Fitting a nanobody to the strands of a bS18 acetyltransferase

Exposed strands pose a mixed chemical problem: a binder must cover greasy side chains while satisfying the backbone groups and charges beside them. Here that surface belongs to [ribosomal protein bS18]-alanine N-acetyltransferase from Alphaproteobacteria, and the binder is a nanobody.

Target sequence: MTRPLSPAEMARLHAACFTTPRPWTEAEFADLLSSPLCFALTEDGGLLLGRAVAGEAELLTIAVAQALRRNGLGRRLMQGFLDEAAARGADSAFLEVAASNLAAQALYHAMGFAEAGRRRGYYHSPAGGSEDALILVRSLTKPS

Starting nanobody: EVQLVESGGGLVQAGGSLRLSCVASGITFGIIFMAWYRQPPGNERDWVATILHKKTLYADSVKGRFTVSRDNAKNTLYLQMNSLEPEDTATYYCWDVQLKIWGQGTLVTVSS

Backbone model:
């Protein structure tokens, strides 16, 4: 049984994976993990945080070390998210992803997510530019 | 063939309210994930709101003023718009997320 990642370890992996949106801090990870509505899934080189509330599950973040991305780790973490969300009684799952993050979008589409909204200019870069966030959704009930 | 038909648009004074409807026909399994978008004159189509099984997500510009609801028995999606402002003037469209189909739109004009 592998040891769960600490909030500090989560923050380091997250920072290795993200510039836009900004990486989350150790304090932010610790705060989220203190909530009984949130759950973490971890593997060596990968993490996922989700939240299930009132029949809906939100994917808060997923981070996979670049060297491990073609080894199915992202799909395993996403499958774990879907399973845990369903176990917590969620009927649907949703997430937000940068419009430029084509790799993550491809993963989410492979896991059955579909585009359901778009927040214009949601993410801001230090260079003064902005970028849209896509909202993707998936049913967790049987095919219906 | 599945079709989405919006209605309820019109001219309304600033501060007023309007309720839009989107009726889905030809659907075998009902409406599940639906969204409202709007296209202001001369601008791109903007996301307004999306309804899931039990949760509704809103664009920041409409949060607190607009409410989405659904009547699955009638295969109808609603958009209640309150405290309307001139910048809410747009053609409003419904969108079925799963089927990736648009309605024809209904025009809302908000005058001062």
């Amino acid at each position: 049984m592998t040891r769960p990642l600490s909030p500090a370890e989560m923050a380091r992996l997250h920072a290795a994976c993200f510039t836009t949106p900004r990486p989350w801090t150790e304090a932010e990870f610790a705060d989220l993990l203190s909530s009984p509505l949130c759950f973490a899934l971890t593997e060596d080189g990968g993490l996922l945080l989700g939240r299930a509330v009132a029949g809906e599950a939100e994917l808060l973040t997923i981070a996979v070390a670049q060297a491990l991305r073609r080894n199915g780790l992202g799909r395993r973490l996403m499958q774990g998210f879907l399973d845990e969300a369903a176990a917590r009684g969620a009927d649907s799952a949703f997430l937000e992803v940068a419009a430029s993050n084509l790799a993550a979008q491809a993963l989410y589409h492979a896991m059955g997510f579909a585009e359901a909204g778009r927040r214009r200019g949601y993410y801001h870069s230090p260079a003064g530019g902005s970028e849209d966030a896509l909202i993707l959704v998936r049913s967790l009930t049987k095919p219906s | 063939e599945v079709q989405l038909v919006e209605s309820g648009g019109g001219l309304v004074q600033a501060g007023g309210s309007l309720r839009l409807s989107c009726v889905a026909s030809g659907i075998t399994f009902g409406i599940i994930f639906m969204a409202w978008y709007r296209q202001p004159p001369g601008n791109e189509r903007d996301w307004v709101a999306t309804i899931l099984h039990k949760k509704t997500l809103y664009a920041d510009s409409v949060k607190g003023r607009f409410t989405v609801s659904r009547d699955n028995a009638k295969n109808t999606l609603y958009l209640q718009m309150n405290s309307l402002e001139p910048e809410d003037t747009a053609t409003y469209y419904c969108w079925d997320v799963q089927l990736k189909i648009w309605g024809q739109g209904t025009l809302v004009t908000v005058s001062s």

All structures and outcomes below are computed by a model rather than measured, so real binding may differ. Residues are numbered sequentially along each chain, not by an antibody scheme. Every swap is in the binder, and each variant is made from and compared with the current lead, initially the starting nanobody.

1. What happens with Ile32 to Leu in CDR1 and Leu52 to Ile in CDR2? Result: Computed binding goes down sharply, and the model cannot place the binder reliably. Ile32 has no steady partner, whereas Leu52 rests against target Glu56, Phe94 and Val137. Isoleucine branches closer to the backbone and may fit that spot poorly, though the swaps are not separated.

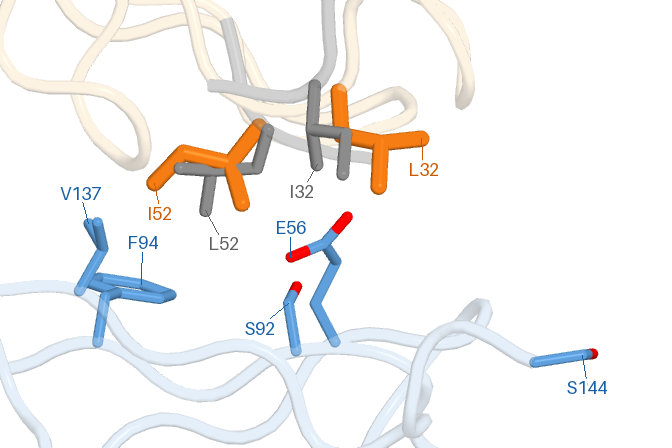
Leu52 to Ile and Ile32 to Leu, with old side chains gray, new ones orange and target residues, including Glu56, Phe94 and Val137, blue. Each close-up shows one of several predicted models, with close polar atoms joined by dashes; the discussion ignores those that don't recur across predictions.

2. How does Ile32 to Leu fare alongside Thr50 to Ser in CDR2? Result: The pair is predicted to be harmful. Ser50 keeps threonine's hydrogen bond to the backbone of target Ala116, and Leu32 only grazes target Ser139. Elsewhere, Leu52 leaves target Glu56 and Phe94, and Lys54 loses its backbone hydrogen bond to Glu56, suggesting that CDR2 sits less snugly.

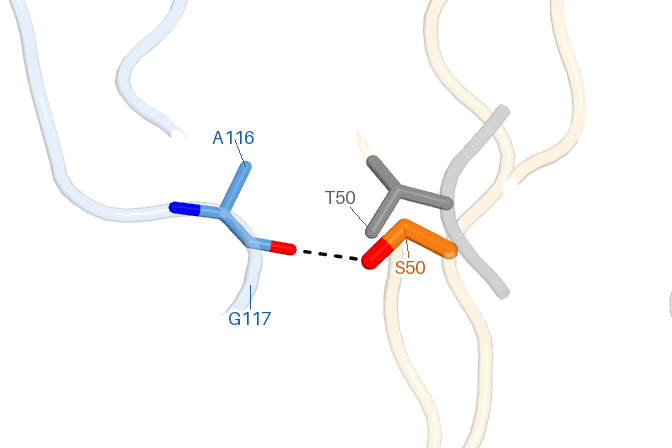
Thr50 to Ser, with target Ala116 and Gly117.

3. What about Ile32 to Gly with Lys54 to Arg in CDR2? Result: Computed binding goes up, and this variant becomes the current lead. Arg54 keeps lysine's salt bridge to target Asp91 and backbone hydrogen bond to target Glu56, and now also lies against target Gly55 and Glu56. Its broader side chain may outweigh the lost salt bridge between binder Glu44 and target Arg120. Gly32 has no steady contact but could contribute through loop shape.

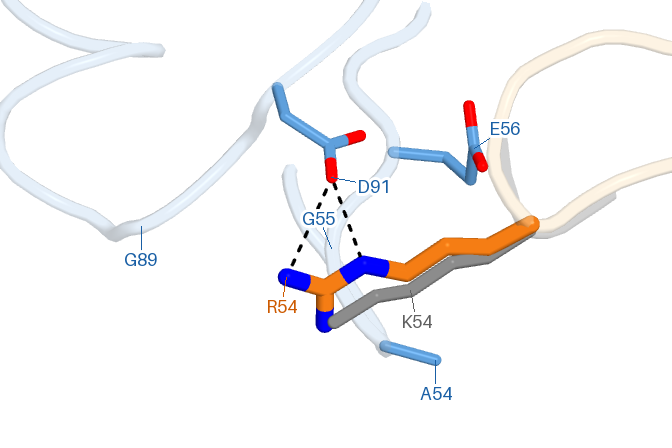
Lys54 to Arg, with target Gly55, Glu56 and Asp91.

4. What follows from Phe33 to Tyr in CDR1 plus Leu52 to Ile? Result: This variant is computed to be strongly unfavorable, with no dependable pose. In the lead, Phe33 covers target Ser92, Val137, Arg138 and Ser139, and Leu52 also meets Val137. An added hydroxyl or a shifted branch could disturb this shared patch.

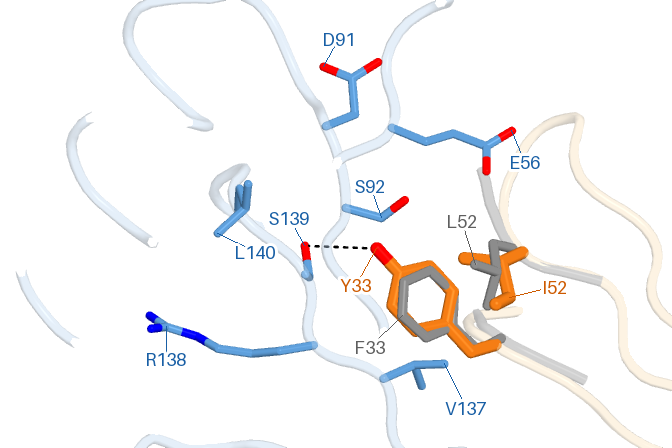
Phe33 to Tyr and Leu52 to Ile, with target Ser92, Val137, Arg138 and Ser139.

5. And Phe33 to Ile with Leu52 to Tyr? Result: Computed binding goes down. Tyr52 adds a hydrogen bond to target Glu56 and lies against target Glu56, Ser92 and Val137, but Ile33 retains only Val137 from phenylalanine's patch. Arg54 loses its contact with target Gly55 and its backbone bond to Glu56, and Trp47 leaves target Arg119. The new bond apparently cannot repay these losses.

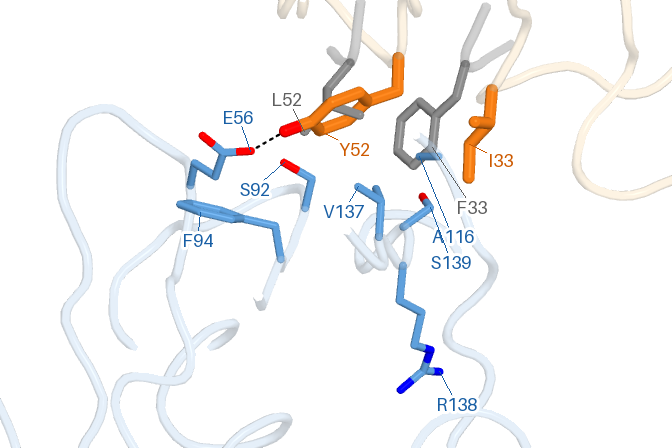
Leu52 to Tyr and Phe33 to Ile, with target Glu56, Ser92 and Val137.

6. What do Ala35 to Trp in CDR1 and Leu57 to Val in CDR2 do? Result: They are predicted to be very harmful, leaving the binder's position uncertain. In the lead, Ala35 just brushes target Ala116, and Leu57 does the same to target Ile135. Tryptophan may need more room than exists there, but these faint contacts cannot settle the cause.

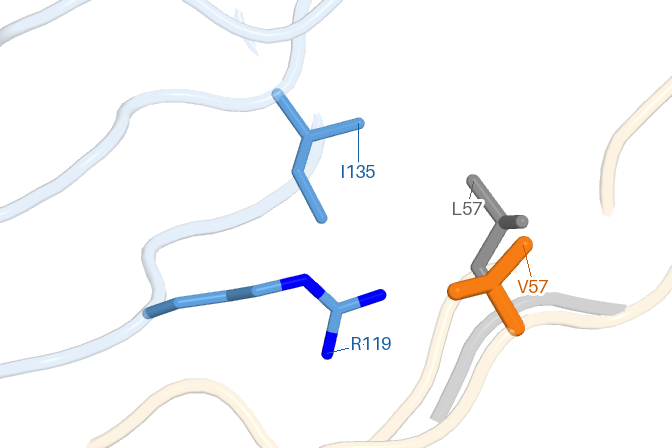
Leu57 to Val, overlaid on the lead's pose, with target Arg119 and Ile135.

7. How does Thr50 to Leu combine with His53 to Tyr in CDR2? Result: Computed binding goes down a long way. Tyr53 extends histidine's contact with target Asp91 to target Ser92 and Ser139, hydrogen bonding to the latter. Leu50 meets target Ala116 and Ile135, and Leu57 also settles on Ile135. However, both Thr50's and Trp47's hydrogen bonds to the Ala116 backbone vanish. Covering a polar strand edge without satisfying it is a plausible cost.

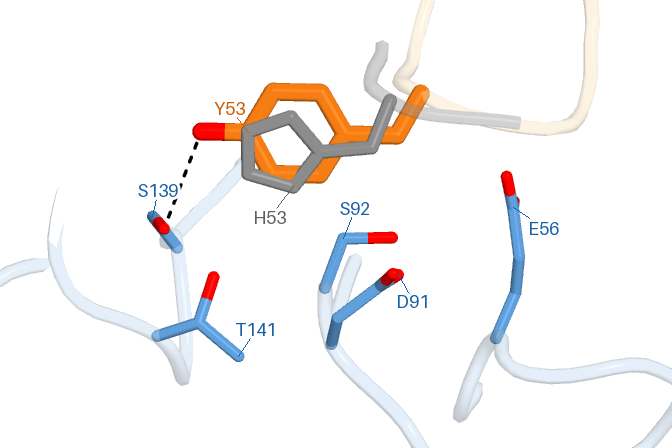
His53 to Tyr, with target Asp91, Ser92 and Ser139.

8. What comes of Phe33 to Tyr with Ala59 to Gly in CDR2? Result: The combination is computed to be highly unfavorable. Tyr33 stays on target Ser92 and Val137 but gives up target Arg138 and Ser139, perhaps because its hydroxyl displaces the ring. Gly59, like alanine, scarcely reaches target Arg119, so any effect of its flexibility is hidden from the contacts.

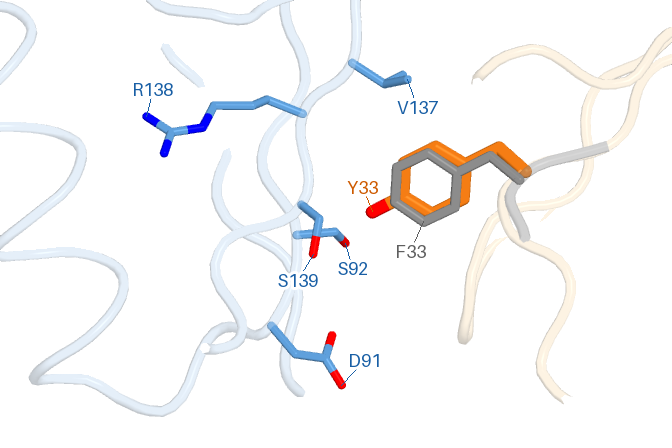
Phe33 to Tyr, with target Ser92, Val137, Arg138 and Ser139.

9. Suppose Phe33 to Tyr is paired with Lys55 to Arg in CDR2? Result: Computed binding goes down steeply, and no trustworthy pose emerges. In the lead, Lys55 lies on target Glu56 and Phe94 and makes a backbone hydrogen bond to Glu56. Arginine might upset that, but Tyr33 is the stronger suspect, having accompanied large predicted losses with three different partner swaps.

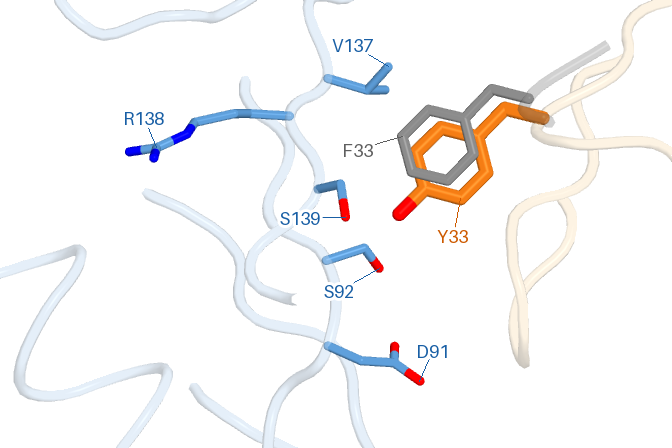
Phe33 to Tyr, with target Asp91, Ser92, Val137, Arg138 and Ser139.

10. What is the effect of Leu52 to Pro and His53 to Gly? Result: The swaps are predicted to be severely harmful. They give up target Val137 and Asp91 respectively, and both new residues merely skim target Glu56. Arg54 trades target Gly55 for Ala54 and loses its salt bridge, while Lys55 loses its backbone bond to Glu56. Despite a new backbone bond from Thr56 to target Arg119, the loop seems to have slipped from its seat.

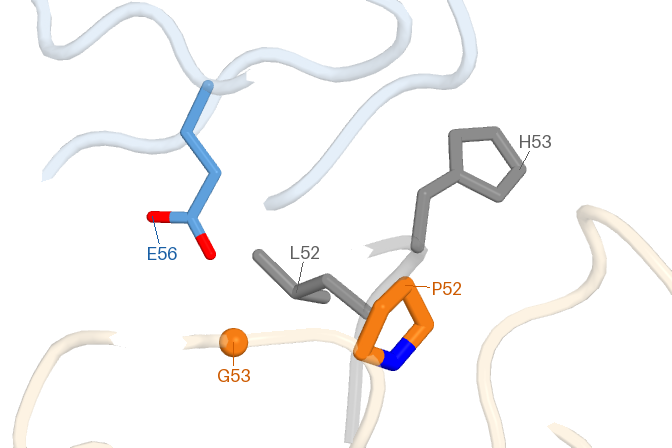
His53 to Gly and Leu52 to Pro, with the old binder overlaid on the new pose beside target Glu56.

11. Where do Arg54 to Pro and Lys55 to His leave the design? Result: Computed binding goes down greatly, and the pose is unresolved. Both original residues bond to target Glu56 through their backbones, and Arg54 pairs with target Asp91. Proline has neither a charge nor a backbone NH and restricts the loop, while histidine may not reproduce lysine's reach to target Phe94.

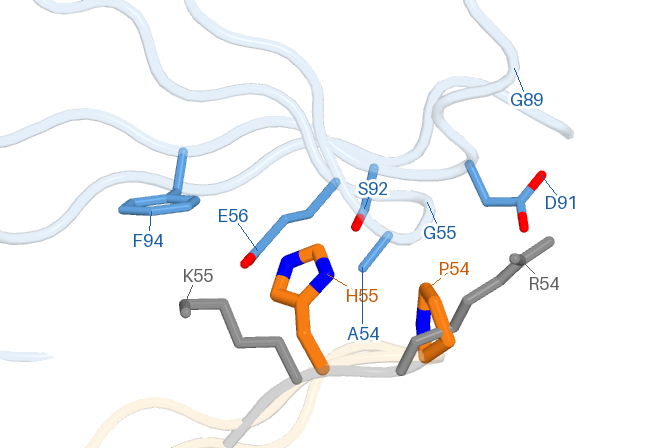
Arg54 to Pro and Lys55 to His, with target Glu56, Asp91 and Phe94.

12. How about Phe33 to Leu with His53 to Phe? Result: The pair is computed to be favorable and is carried into a new lead. Leu33 releases target Ser92 but keeps target Val137, Arg138 and Ser139. Phe53 holds histidine's contact with target Asp91 and spreads onto Ser92 and Ser139, while Val97 in CDR3 gains target Ala114. The smaller residue at 33 may make room for the larger ring at 53, so neither earns sole credit.

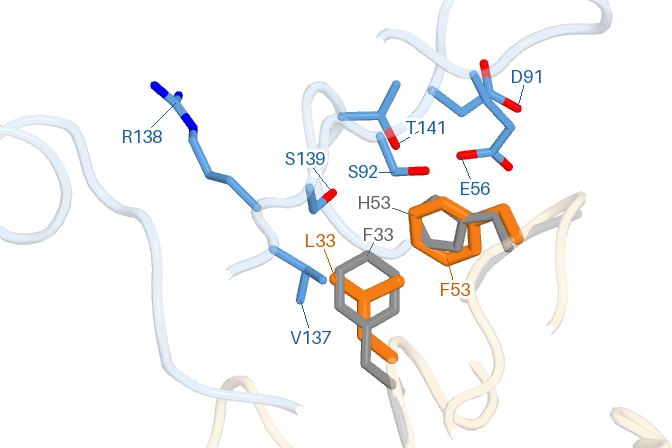
Phe33 to Leu and His53 to Phe, with target Asp91, Ser92, Val137 and Ser139.

13. What happens with Phe53 to Trp and Arg54 to Pro? Result: A large drop in computed binding follows, without a credible pose. Tryptophan may be too bulky for phenylalanine's place on target Asp91, Ser92 and Ser139. Proline again removes the charge facing Asp91 and could distort the backbone that bonds to target Glu56.

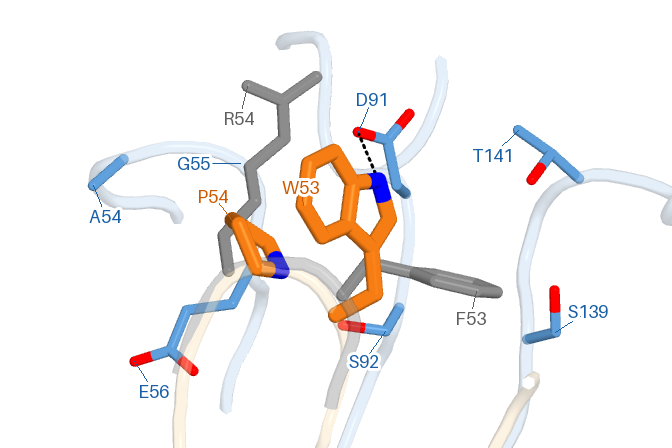
Phe53 to Trp and Arg54 to Pro, with target Glu56, Asp91, Ser92 and Ser139.

14. And Leu52 to Tyr with Trp95 to Lys in CDR3? Result: This variant is predicted to be very harmful, and the model finds no settled placement. Tyrosine may crowd the spot where Leu52 meets target Glu56, Phe94 and Val137. Trp95 only brushes target Glu115, so any cost of replacing it might lie within the nanobody itself.

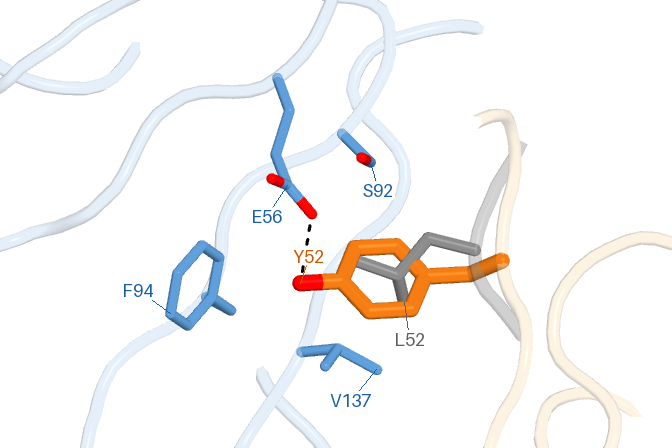
Leu52 to Tyr, with target Glu56, Ser92, Phe94 and Val137.

15. What do Phe53 to Tyr and Arg54 to Ile bring? Result: Together they are predicted to be harmless, with about the same computed binding, and the lead stays. Tyr53 keeps the ring's contacts and adds a hydrogen bond to target Ser139. Ile54 retains only the backbone bond to target Glu56, giving up the packing and the salt bridge to target Asp91. Gain and loss may cancel. The tolerance of Tyr53 here also points toward Leu50 as the problem in variant 7.

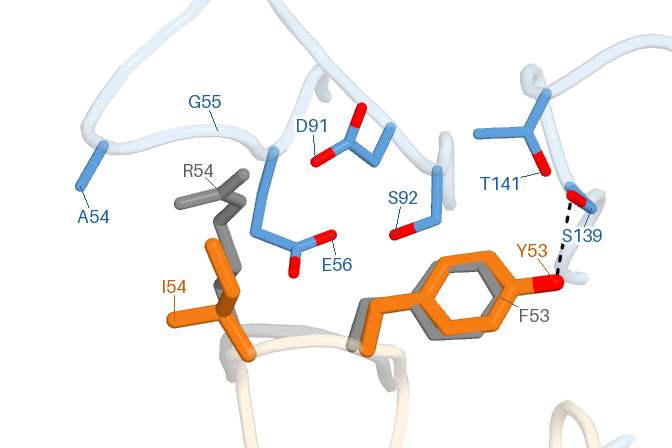
Phe53 to Tyr and Arg54 to Ile, with target Glu56, Asp91 and Ser139.

16. How does Arg54 to Val fare with Ala59 to Leu? Result: Computed binding goes down. Val54 still touches and bonds to target Glu56 but loses target Gly55 and Asp91, and Leu59 lacks even alanine's faint contact with target Arg119. Phe53 gains a backbone bond to Glu56 while leaving target Ser139. The missing salt bridge may go uncompensated this time.

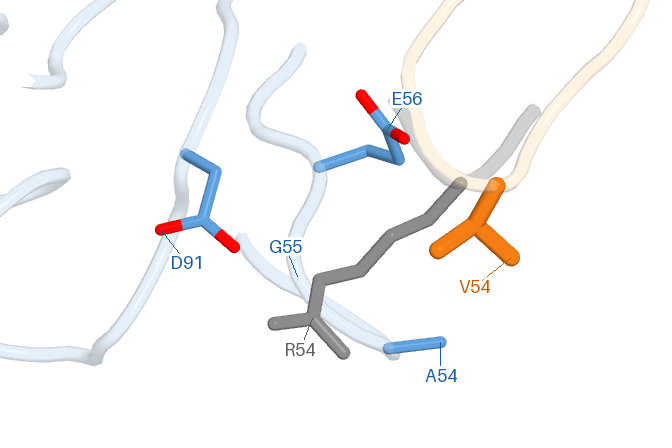
Arg54 to Val, with target Gly55, Glu56 and Asp91.

17. What about Phe29 to Arg in CDR1 and Tyr58 to Trp in CDR2? Result: The swaps are predicted to be helpful, and both enter the current lead. Phe29 rests on target Pro143, whereas Arg29 only grazes that residue and target Ser144. Trp58 keeps tyrosine's backbone hydrogen bond to target Arg119, and neighboring Leu57 gains target Phe94. CDR2 may sit better, but the contacts do not clearly explain the gain.

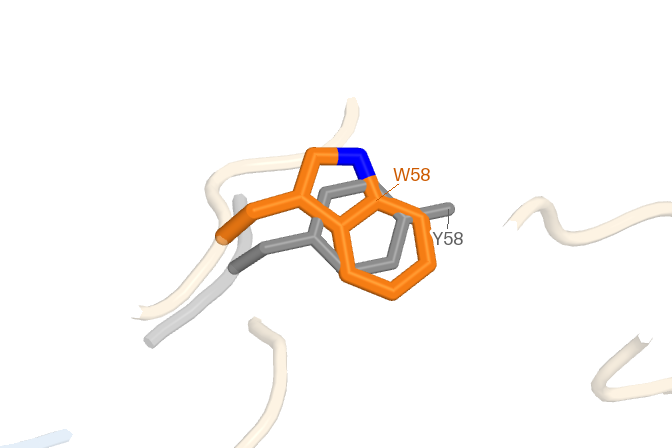
Tyr58 to Trp, with no target residue near enough to be drawn.

18. What follows from Leu52 to Tyr with Phe53 to Ile? Result: The pair is computed to be strongly unfavorable and yields no reliable pose. Tyrosine again replaces the leucine fitted against target Glu56, Phe94 and Val137. Isoleucine probably cannot match Phe53's flat coverage of target Asp91, Ser92 and Ser139, and might disturb its backbone bond to Glu56.

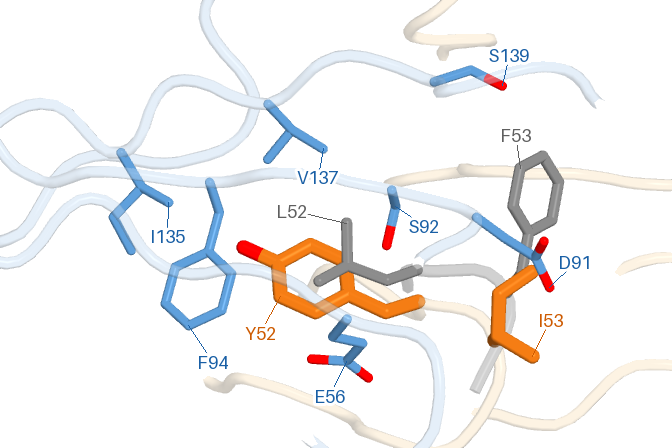
Leu52 to Tyr and Phe53 to Ile, with target Glu56, Asp91, Phe94 and Ser139.

The best design overall is variant 17, carrying Phe29 to Arg, Ile32 to Gly, Phe33 to Leu, His53 to Phe, Lys54 to Arg and Tyr58 to Trp. Its computed binding is far above the starting design's, and its interface is predicted with confidence.

Final nanobody: EVQLVESGGGLVQAGGSLRLSCVASGITRGIGLMAWYRQPPGNERDWVATILFRKTLWADSVKGRFTVSRDNAKNTLYLQMNSLEPEDTATYYCWDVQLKIWGQGTLVTVSS

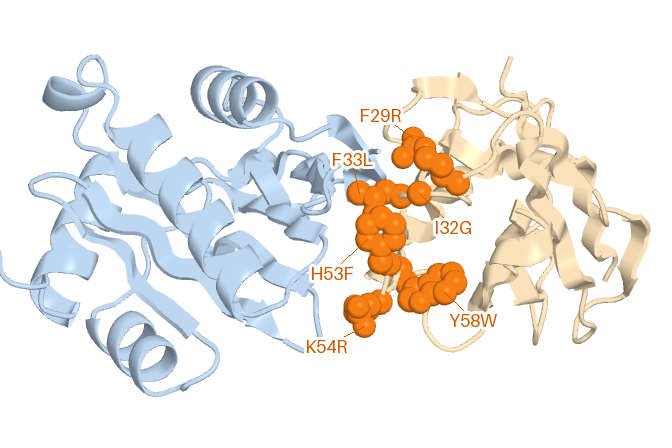
The whole final complex, target pale blue and binder pale orange, with side chains that differ from the start as orange spheres.

What does this target want from a binder? The predictions favor nonpolar cover for its Phe94 and Val137, with leucine at binder positions 33 and 52, a phenylalanine or perhaps tyrosine ring at 53 over target Asp91, Ser92 and Ser139, and Val97 against target Ala114, Ala116 and Val137. They favor arginine at 54, facing target Asp91, and a CDR2 backbone able to bond to target Glu56 and Arg119.

The target's backbone from Glu115 to Gly117 takes polar partners, supplied in the final model by binder Trp95, Trp47, Thr50 and Tyr37. Trp47 also covers target Gly117 through Arg119 and Ile135, and binder Asp46 pairs with target Arg120.

Because the swaps come in pairs, the warnings are inferences. The predictions argue against tyrosine at 33, leucine at 50, isoleucine or tyrosine at 52, and proline at 52 or 54. Above all, they disfavor new contacts that come at the expense of hydrogen bonds to the target's strands.